The starting design is an 86-residue helical minibinder, set against a pyruvate kinase C-terminal domain-containing protein from a Xanthomonadales bacterium.

Target sequence: MNKVCLGAERHCDTIEEIRQLNVRFERIDQAIAAAAMFMATHIKVNAIVALTESGSTARWLSRVRTSVPIFALSPLEISRRRMAMYRDVYPVAHVQKWKDMNQAVEEAIHTLVEEGYLQPGDRVILTMGDSAGHEGGTNTLRLVQVGSDGYSAHQSKLDLDYSIW

Starting binder sequence: HASEEELEKVEELVEELMDLLKEYDENGPLSEEEEDEFEDKQFELQDKLADLVKDSPHLKKLLRERINNTNFHDHRVEAFYKELIR

Structure prediction before any mutation:
Amino acid sequence: MNKVCLGAERHCDTIEEIRQLNVRFERIDQAIAAAAMFMATHIKVNAIVALTESGSTARWLSRVRTSVPIFALSPLEISRRRMAMYRDVYPVAHVQKWKDMNQAVEEAIHTLVEEGYLQPGDRVILTMGDSAGHEGGTNTLRLVQVGSDGYSAHQSKLDLDYSIW
Amino acid sequence: HASEEELEKVEELVEELMDLLKEYDENGPLSEEEEDEFEDKQFELQDKLADLVKDSPHLKKLLRERINNTNFHDHRVEAFYKELIR
């Protein structure tokens, strides 16, 4: 092992590590999951929320160790059954009836609050596709805060109580 | 009797699944191929369990009673049982 450009490592080593992290992905949902996990290591969040009919995104999320639960919403029993054994994944039954992504986010957050998985003030990373029912369609990543009414809240700043930031 | 035998078979397969999960958790970082191998074994056991239960309302009822009286340490096992009897 002779790759140590630590650095002082410096600026040089950091750039090389960033380049190594830019591994090509063959699947969009896999790439979104990798980005979500990267974000979860750099932003204090209480959970990752995946809207994933097939469970494919939850599969990718579960293969990276994380300190937070992964709530995976799917309308399909077979998908939830299979996801149940993925590391850190909590499958949740969900009937998707939205026409736009904002409604999808609101419905997902509300469902998780009603189930007792989230509470006002929680912050989550949410992954989803452009519209309900598209197989393998996860292509969107969003940061969401749970509001006092159990739906999403608008927030433009990160919480300063992150000790590791 | 037959329902007890079916319940015992379900419990044996769940024990196998729990052993698989323990092995999975105790291994360090896994390659993508190793992850796929554990997933394949997981799905095979889950499919066997689903086949045993899918056409047996009686067995589902017995399992619901068992689940209601069980404190699960592993949320994955609890979640799987709930989906199995849904």

The binder covers an arginine-rich surface surrounding the target's Met85. Leu17 and Leu21 from binder helix 1, Gln42 from helix 2, and Arg76 and Phe80 from helix 4 gather around this methionine. Farther out, the binder's Asp25, Asp36, Glu39, Asp47 and Glu83 form salt bridges with target arginines. All structures and binding effects described here come from computation rather than measurement. Each round makes a replacement in the parent, meaning the best design so far.

Under E35K, the interface with the target is predicted to become neither stronger nor weaker. Glu35, on binder helix 2, rests against the target's Arg63. Lysine keeps that contact and adds a hydrogen bond to the arginine's backbone, while the binder's Glu32 picks up a salt bridge to the same residue. These additions may offset the cost of bringing a positive charge to a positive surface. The starting design remains the parent.

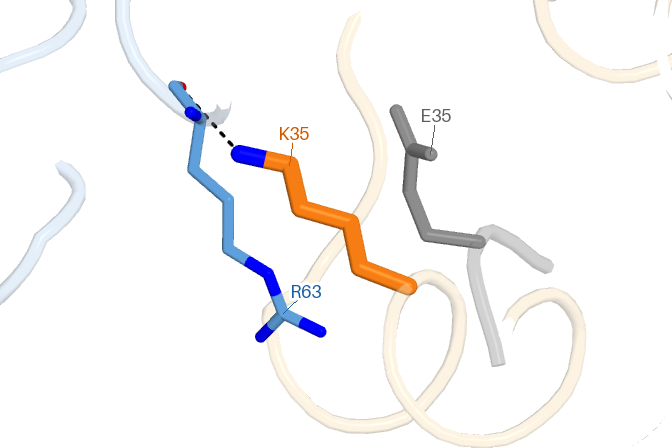
E35K beside target Arg63, with the old side chain in gray, the new one in orange and the target residue in blue. Each close-up shows one of several predicted models, with close polar atoms joined by dashes; some don't hold up in repeat predictions, and the text doesn't count them.

R76T, on helix 4, makes the binder a far worse partner for the target in the prediction. Arg76 lies against target Ala84 and Met85, whereas threonine reaches only Met85. Elsewhere, the binder's Glu39 and Gln42 lose their hydrogen bonds to the target. A short, branched side chain probably cannot fill the space that arginine occupies, and the disturbance seems to spread to helix 2. Arg76 is retained.

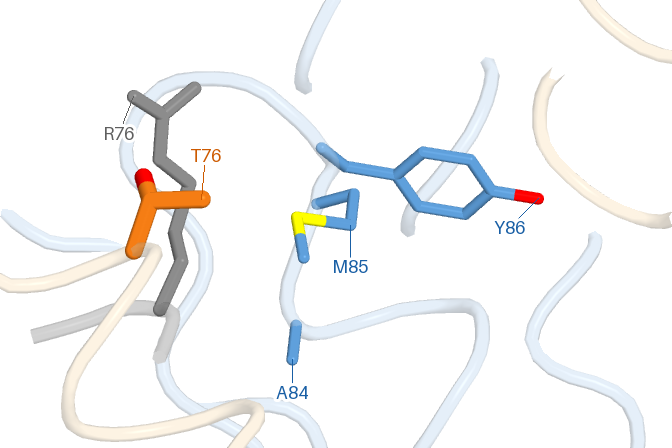
R76T with target Ala84, Met85 and Tyr86.

Introducing Y24P into helix 1 decreases the binder's predicted affinity. The tyrosine leans on Arg87 in a target loop, but proline makes no lasting contact, and the hydrogen bond from binder Glu39 to target Tyr86 also disappears. Proline lacks the amide hydrogen needed for helical hydrogen bonding, so a distorted helix may add to the cost of losing the ring. The replacement is discarded.

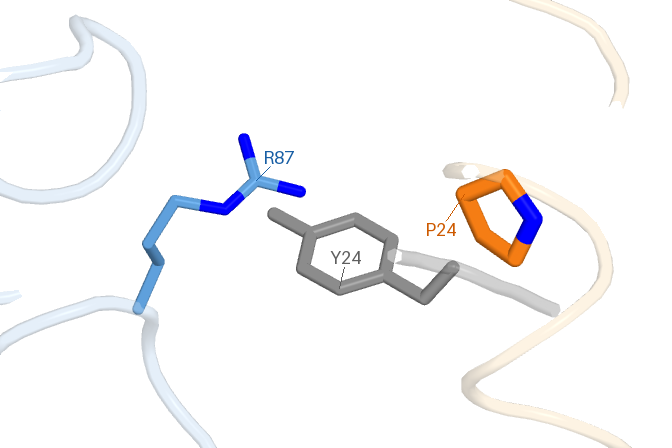
Y24P next to target Arg87.

The binder with E32D is expected to bind the target more avidly than the parent. Glu32, on helix 2, only grazes target Trp60 and Arg63, while aspartate forms a salt bridge with Arg63. Being one methylene shorter, it may hold its charge in a useful place with less flexibility to give up. The gain comes even though binder Gln42 and Gln46 lose their hydrogen bonds to the target backbone. E32D is carried forward in the new parent.

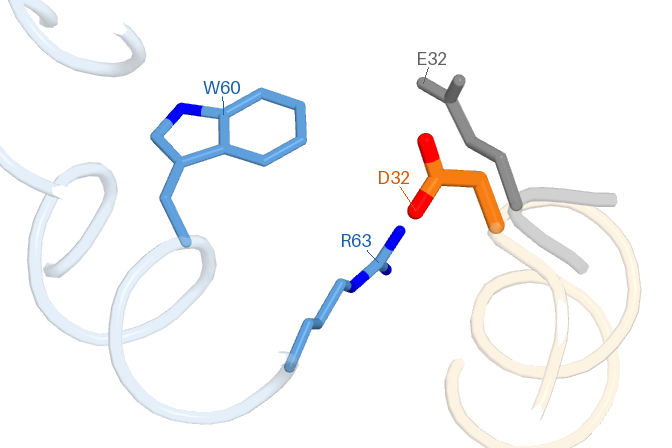
E32D with target Trp60 and Arg63.

Adding E35R to this parent is predicted to make binding weaker. Here the binder's Glu35 touches target Arg63 and pairs with Arg87. Arginine instead hydrogen bonds to target Ser62 and the backbone of Arg59, which brings its charge close to that of Arg59. Binder Asp36 and Glu39 also lose their salt bridges to Arg63. Since lysine is tolerated here in the starting design, the loss may reflect where arginine puts its charge, or the changed parent, more than positive charge as such. Glu35 stays.

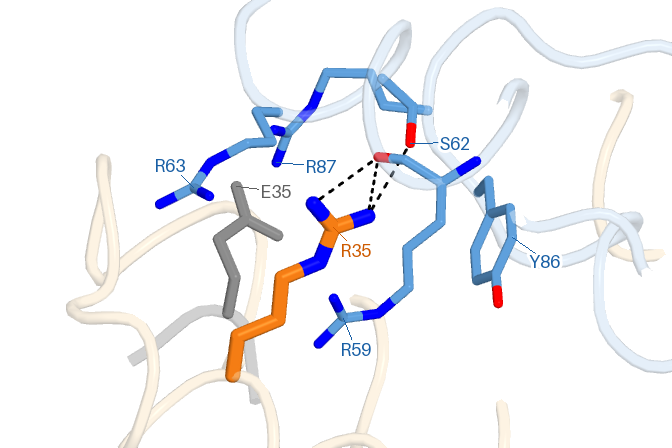
E35R among target Arg59, Ser62, Arg63, Tyr86 and Arg87.

The next round examines A79I, and modelled binding is essentially unaffected by it. Ala79, on binder helix 4, scarcely reaches target Ala84 and Pro91, and the larger isoleucine settles against both. Meanwhile, binder Leu84 gains a contact with target Arg81 as Ala50 loses one. There appears to be room for a larger side chain here but little reward for it, and the parent is unchanged.

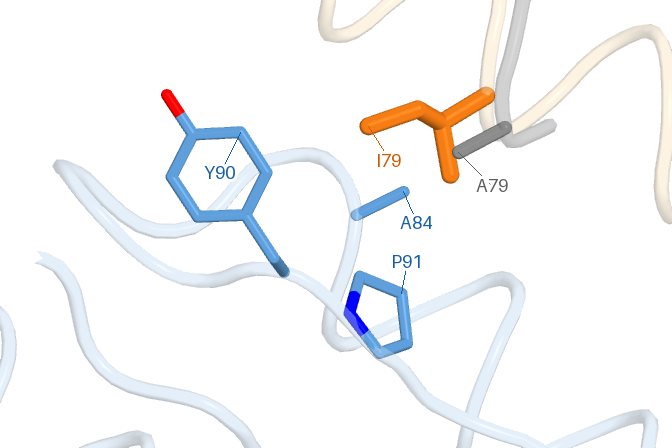
A79I with target Ala84, Tyr90 and Pro91.

Under F80Q, the computed interface becomes much weaker. The ring of Phe80, on binder helix 4, presses against target Arg81 and Met85, whereas glutamine only brushes these residues and Ala84. An aromatic face suits both the methionine sulfur and the hydrocarbon stem of an arginine. With no other contacts changing, the loss of this packing is the likely cause. Phe80 is kept.

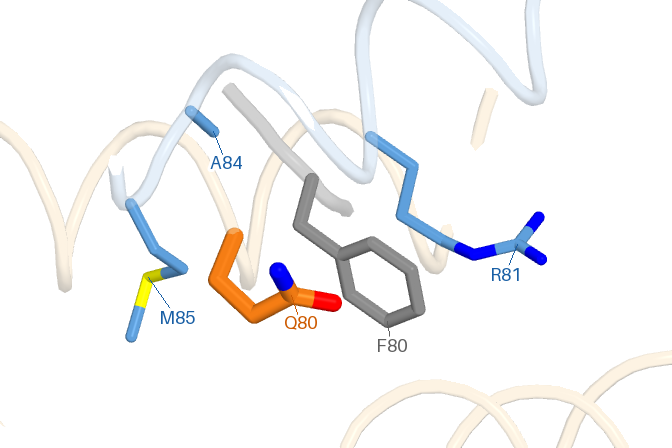
F80Q with target Arg81, Ala84 and Met85.

Q46E, on helix 2, is predicted to make the design bind far worse. In this parent, Gln46 sits just within reach of target Arg81, Arg82 and Met85. Glutamate makes closer contact with Arg82 but forms no salt bridge, and binder Glu39 and Phe43 lose their packing against target Tyr86. One plausible reading is that an unpaired charge is costly so near the nonpolar center. Glutamate also cannot donate the hydrogen bond to the target backbone that glutamine can. The replacement is dropped.

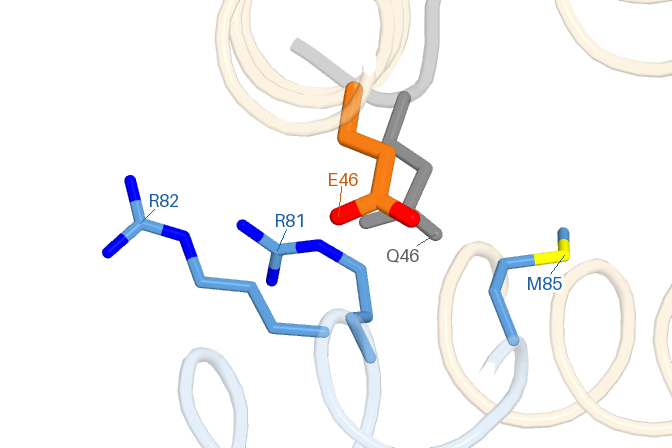
Q46E with target Arg81, Arg82 and Met85.

Introducing F43V sharply decreases the computed affinity. Phe43, on binder helix 2, spans target Arg82 and Tyr86, but valine touches only Arg82. The binder's Leu21 also comes away from target Met85, and its Asp32 and Glu35 lose their salt bridges. New contacts form elsewhere, but they apparently cannot make up for the broad ring. The parent keeps Phe43.

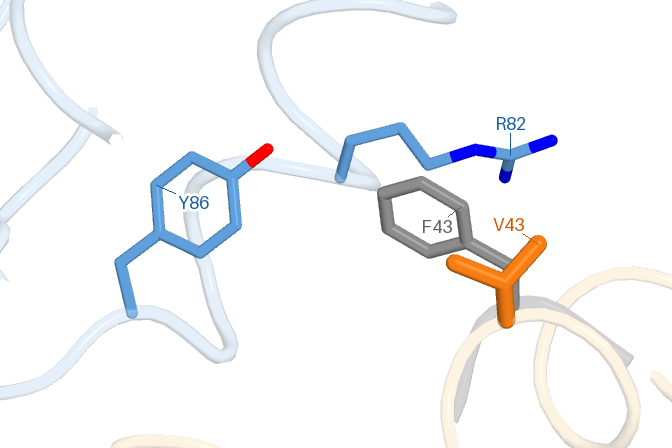
F43V beside target Arg82 and Tyr86.

The binder with D47N is expected to bind about as avidly as the parent. Asp47, on helix 2, forms a salt bridge with target Arg82, and the neutral asparagine hydrogen bonds to Arg81 instead. The binder shifts on the target, so that its Leu20 and Tyr24 meet Met85 while Leu17 lets go, and Tyr24 leaves target Arg87. This salt bridge seems dispensable when another arrangement can compensate. D47N is not adopted.

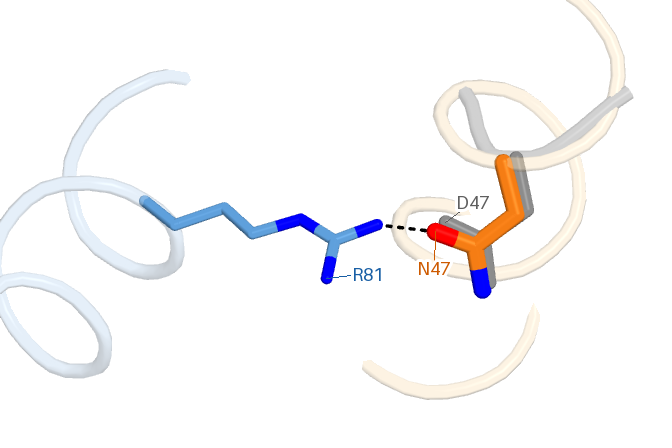
D47N near target Arg81, with the old binder superimposed on the new pose.

Adding E39Y makes predicted binding far weaker. Glu39, on binder helix 2, forms salt bridges with target Arg59 and Arg63 and a hydrogen bond with Tyr86. Tyrosine still lies against Arg59 and Tyr86, as glutamate does, but supplies none of those polar bonds, and the neighboring binder residues Glu35 and Asp36 lose salt bridges too. The position therefore seems to depend on the carboxylate, for which bulk is no substitute. Glu39 remains.

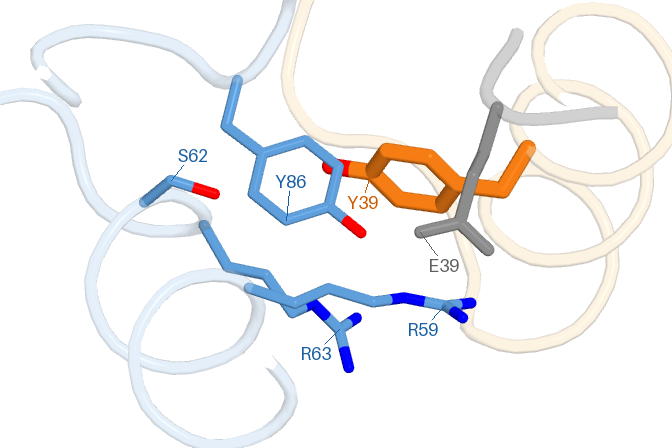
E39Y among target Arg59, Ser62, Arg63 and Tyr86.

With F43N, modelled binding to the target is greatly diminished. Asparagine hydrogen bonds to target Arg82, replacing the ring's contacts with Arg82 and Tyr86. The binder moves, its Tyr24 passing from target Arg87 to Arg63 and its Asp32 losing the salt bridge to Arg63. A small nonpolar residue and a small polar one both fare poorly here, which suggests that the size and flat face of phenylalanine help to seat helix 2. The parent stands.

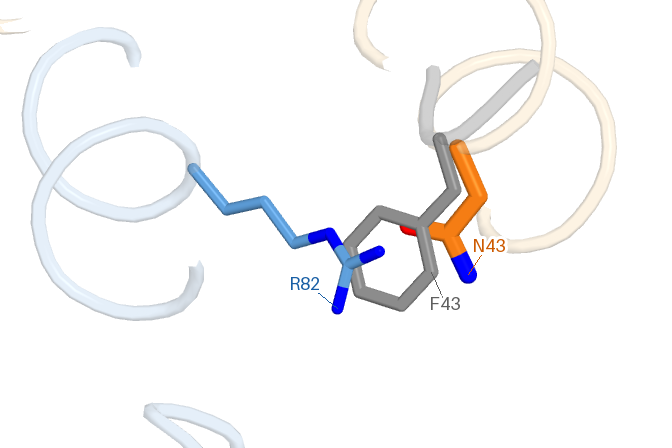
F43N near target Arg82, with the old binder superimposed on the new pose.

Under L21I, the interface is predicted to become weaker. Leucine and isoleucine both touch target Met85 from binder helix 1, so the direct contact does not explain the result. Farther away, binder Glu39 and Phe43 lose their packing against target Tyr86, although Gln42 and Gln46 regain their hydrogen bonds. Isoleucine branches nearer the backbone and may simply fit this helix less well. Leu21 is retained.

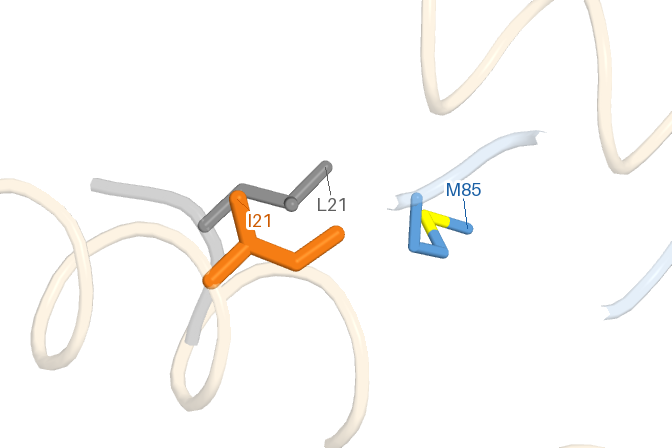
L21I beside target Met85.

E83I, on helix 4, makes the design bind the target better in the prediction. Glu83 lies along target Arg80 and Arg81 and forms a salt bridge with Arg80. Isoleucine gives up the bridge but stays against both. Binder Gln42 and Gln46 recover their hydrogen bonds to the target backbone, while some other contacts lapse, including that of binder Phe43 with target Tyr86. An exposed salt bridge is often worth little in water, and a nonpolar side chain may suit the arginine stems better. E83I joins E32D in the new parent.

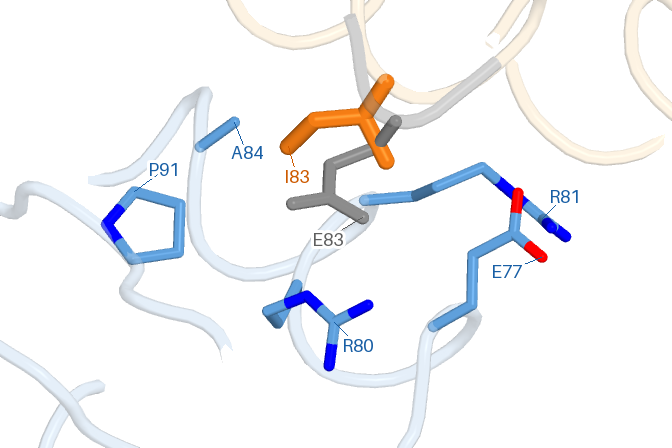
E83I among target Glu77, Arg80, Arg81, Ala84 and Pro91.

Introducing E44A leaves the predicted affinity about the same. Neither glutamate nor alanine makes a persistent contact with the target from this position on binder helix 2. Consecutive helical residues point about 100 degrees apart, which probably explains why a direct neighbor of Phe43 can matter so little. The replacement is not carried forward.

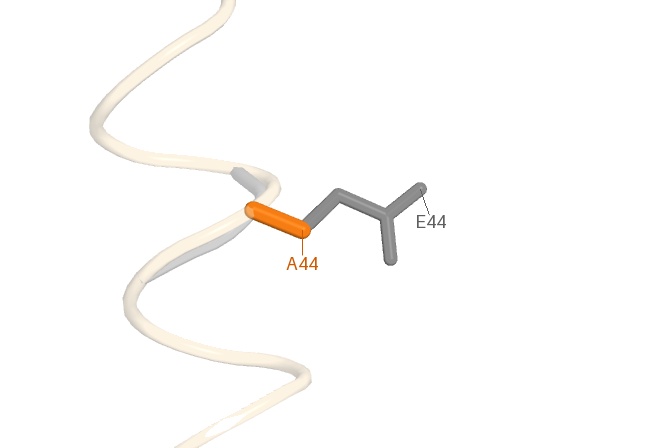
E44A, with no target residue near enough to be drawn.

The binder with R76L is expected to bind far less avidly than the parent. The binder's Arg76 rests on target Met85, but the leucine variant cannot be placed reliably on the target, so its contacts offer no explanation. Taken with the threonine result, this suggests that the position needs the length or the charged tip of arginine, and that hydrophobicity alone is insufficient. Arg76 stays.

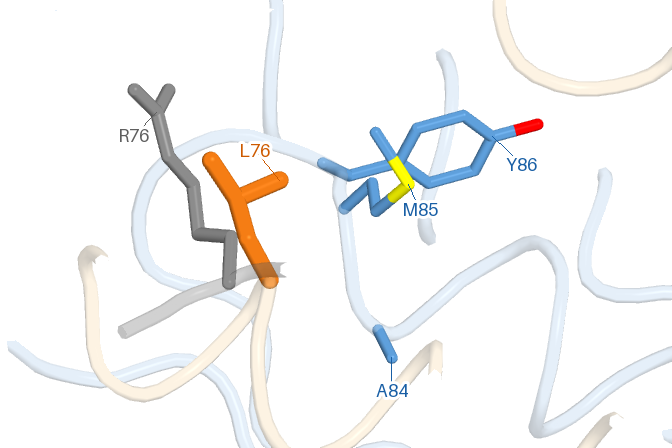
R76L with target Ala84, Met85 and Tyr86, the variant being superimposed on the earlier design's pose.

Adding Y24E makes computed binding weaker. In this parent, the binder's Tyr24 both lies against target Arg87 and hydrogen bonds to it. Glutamate substitutes a salt bridge, while binder Glu39 and Gln46 lose their packing against target Tyr86 and Met85, respectively. As with proline, removing the ring is costly, so its contact with the arginine seems to be worth more than a complementary charge. Tyr24 is kept.

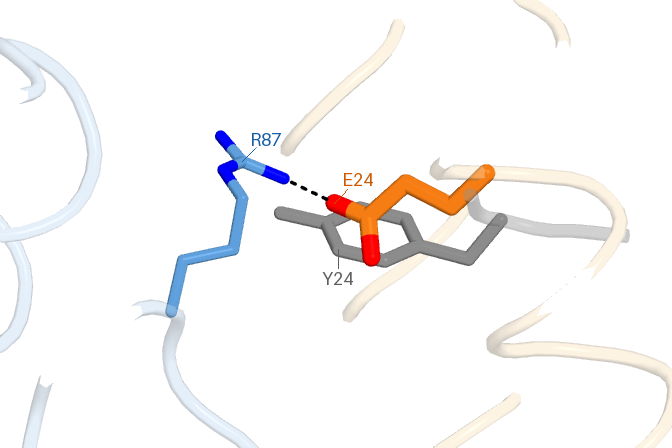
Y24E next to target Arg87.

The best design overall carries E32D and E83I. It is predicted to bind far better than the starting design, and its interface is modelled with confidence.

Final binder sequence: HASEEELEKVEELVEELMDLLKEYDENGPLSDEEEDEFEDKQFELQDKLADLVKDSPHLKKLLRERINNTNFHDHRVEAFYKILIR

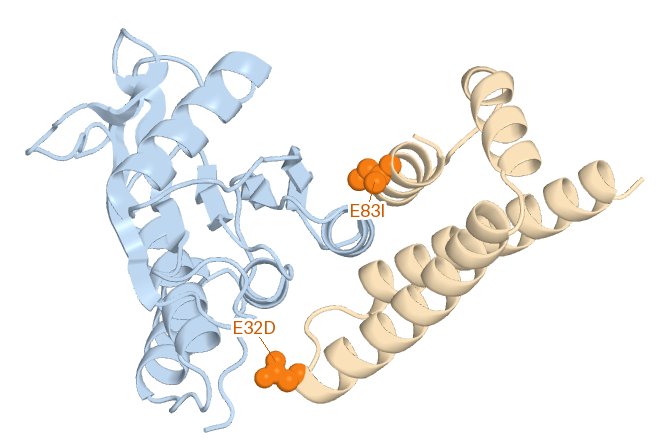
The final complex, with the target in pale blue, the binder in pale orange and the side chains changed by E32D and E83I as orange spheres.

For this target, the predictions favor a binder that encloses Met85 and lays large side chains along the nearby arginines. On the binder, this means leucine at 21, arginine at 76 and phenylalanine at 80 around the methionine, with neutral glutamine at 46. Leu17 and Gln42 complete the enclosure, though neither is tested by replacement. Aromatic rings are favored at binder position 43, against target Arg82, and at 24, against Arg87, as is isoleucine at 83, against Arg80 and Arg81.

Negative charge is favored chiefly near target Arg59 and Arg63, with glutamate at binder position 39 and aspartate at 32, although the Asp32 salt bridge does not persist in the final model. Binder positions 44, 47 and 79 tolerate the replacements tried. The predictions argue against shrinking the aromatic residues, shortening Arg76, removing the charge of Glu39, or placing isoleucine at 21, proline at 24 or arginine at 35. They also discourage adding acids merely because the target surface is positive, since at binder positions 24, 46 and 83 a well-fitting neutral side chain is predicted to bind better than glutamate.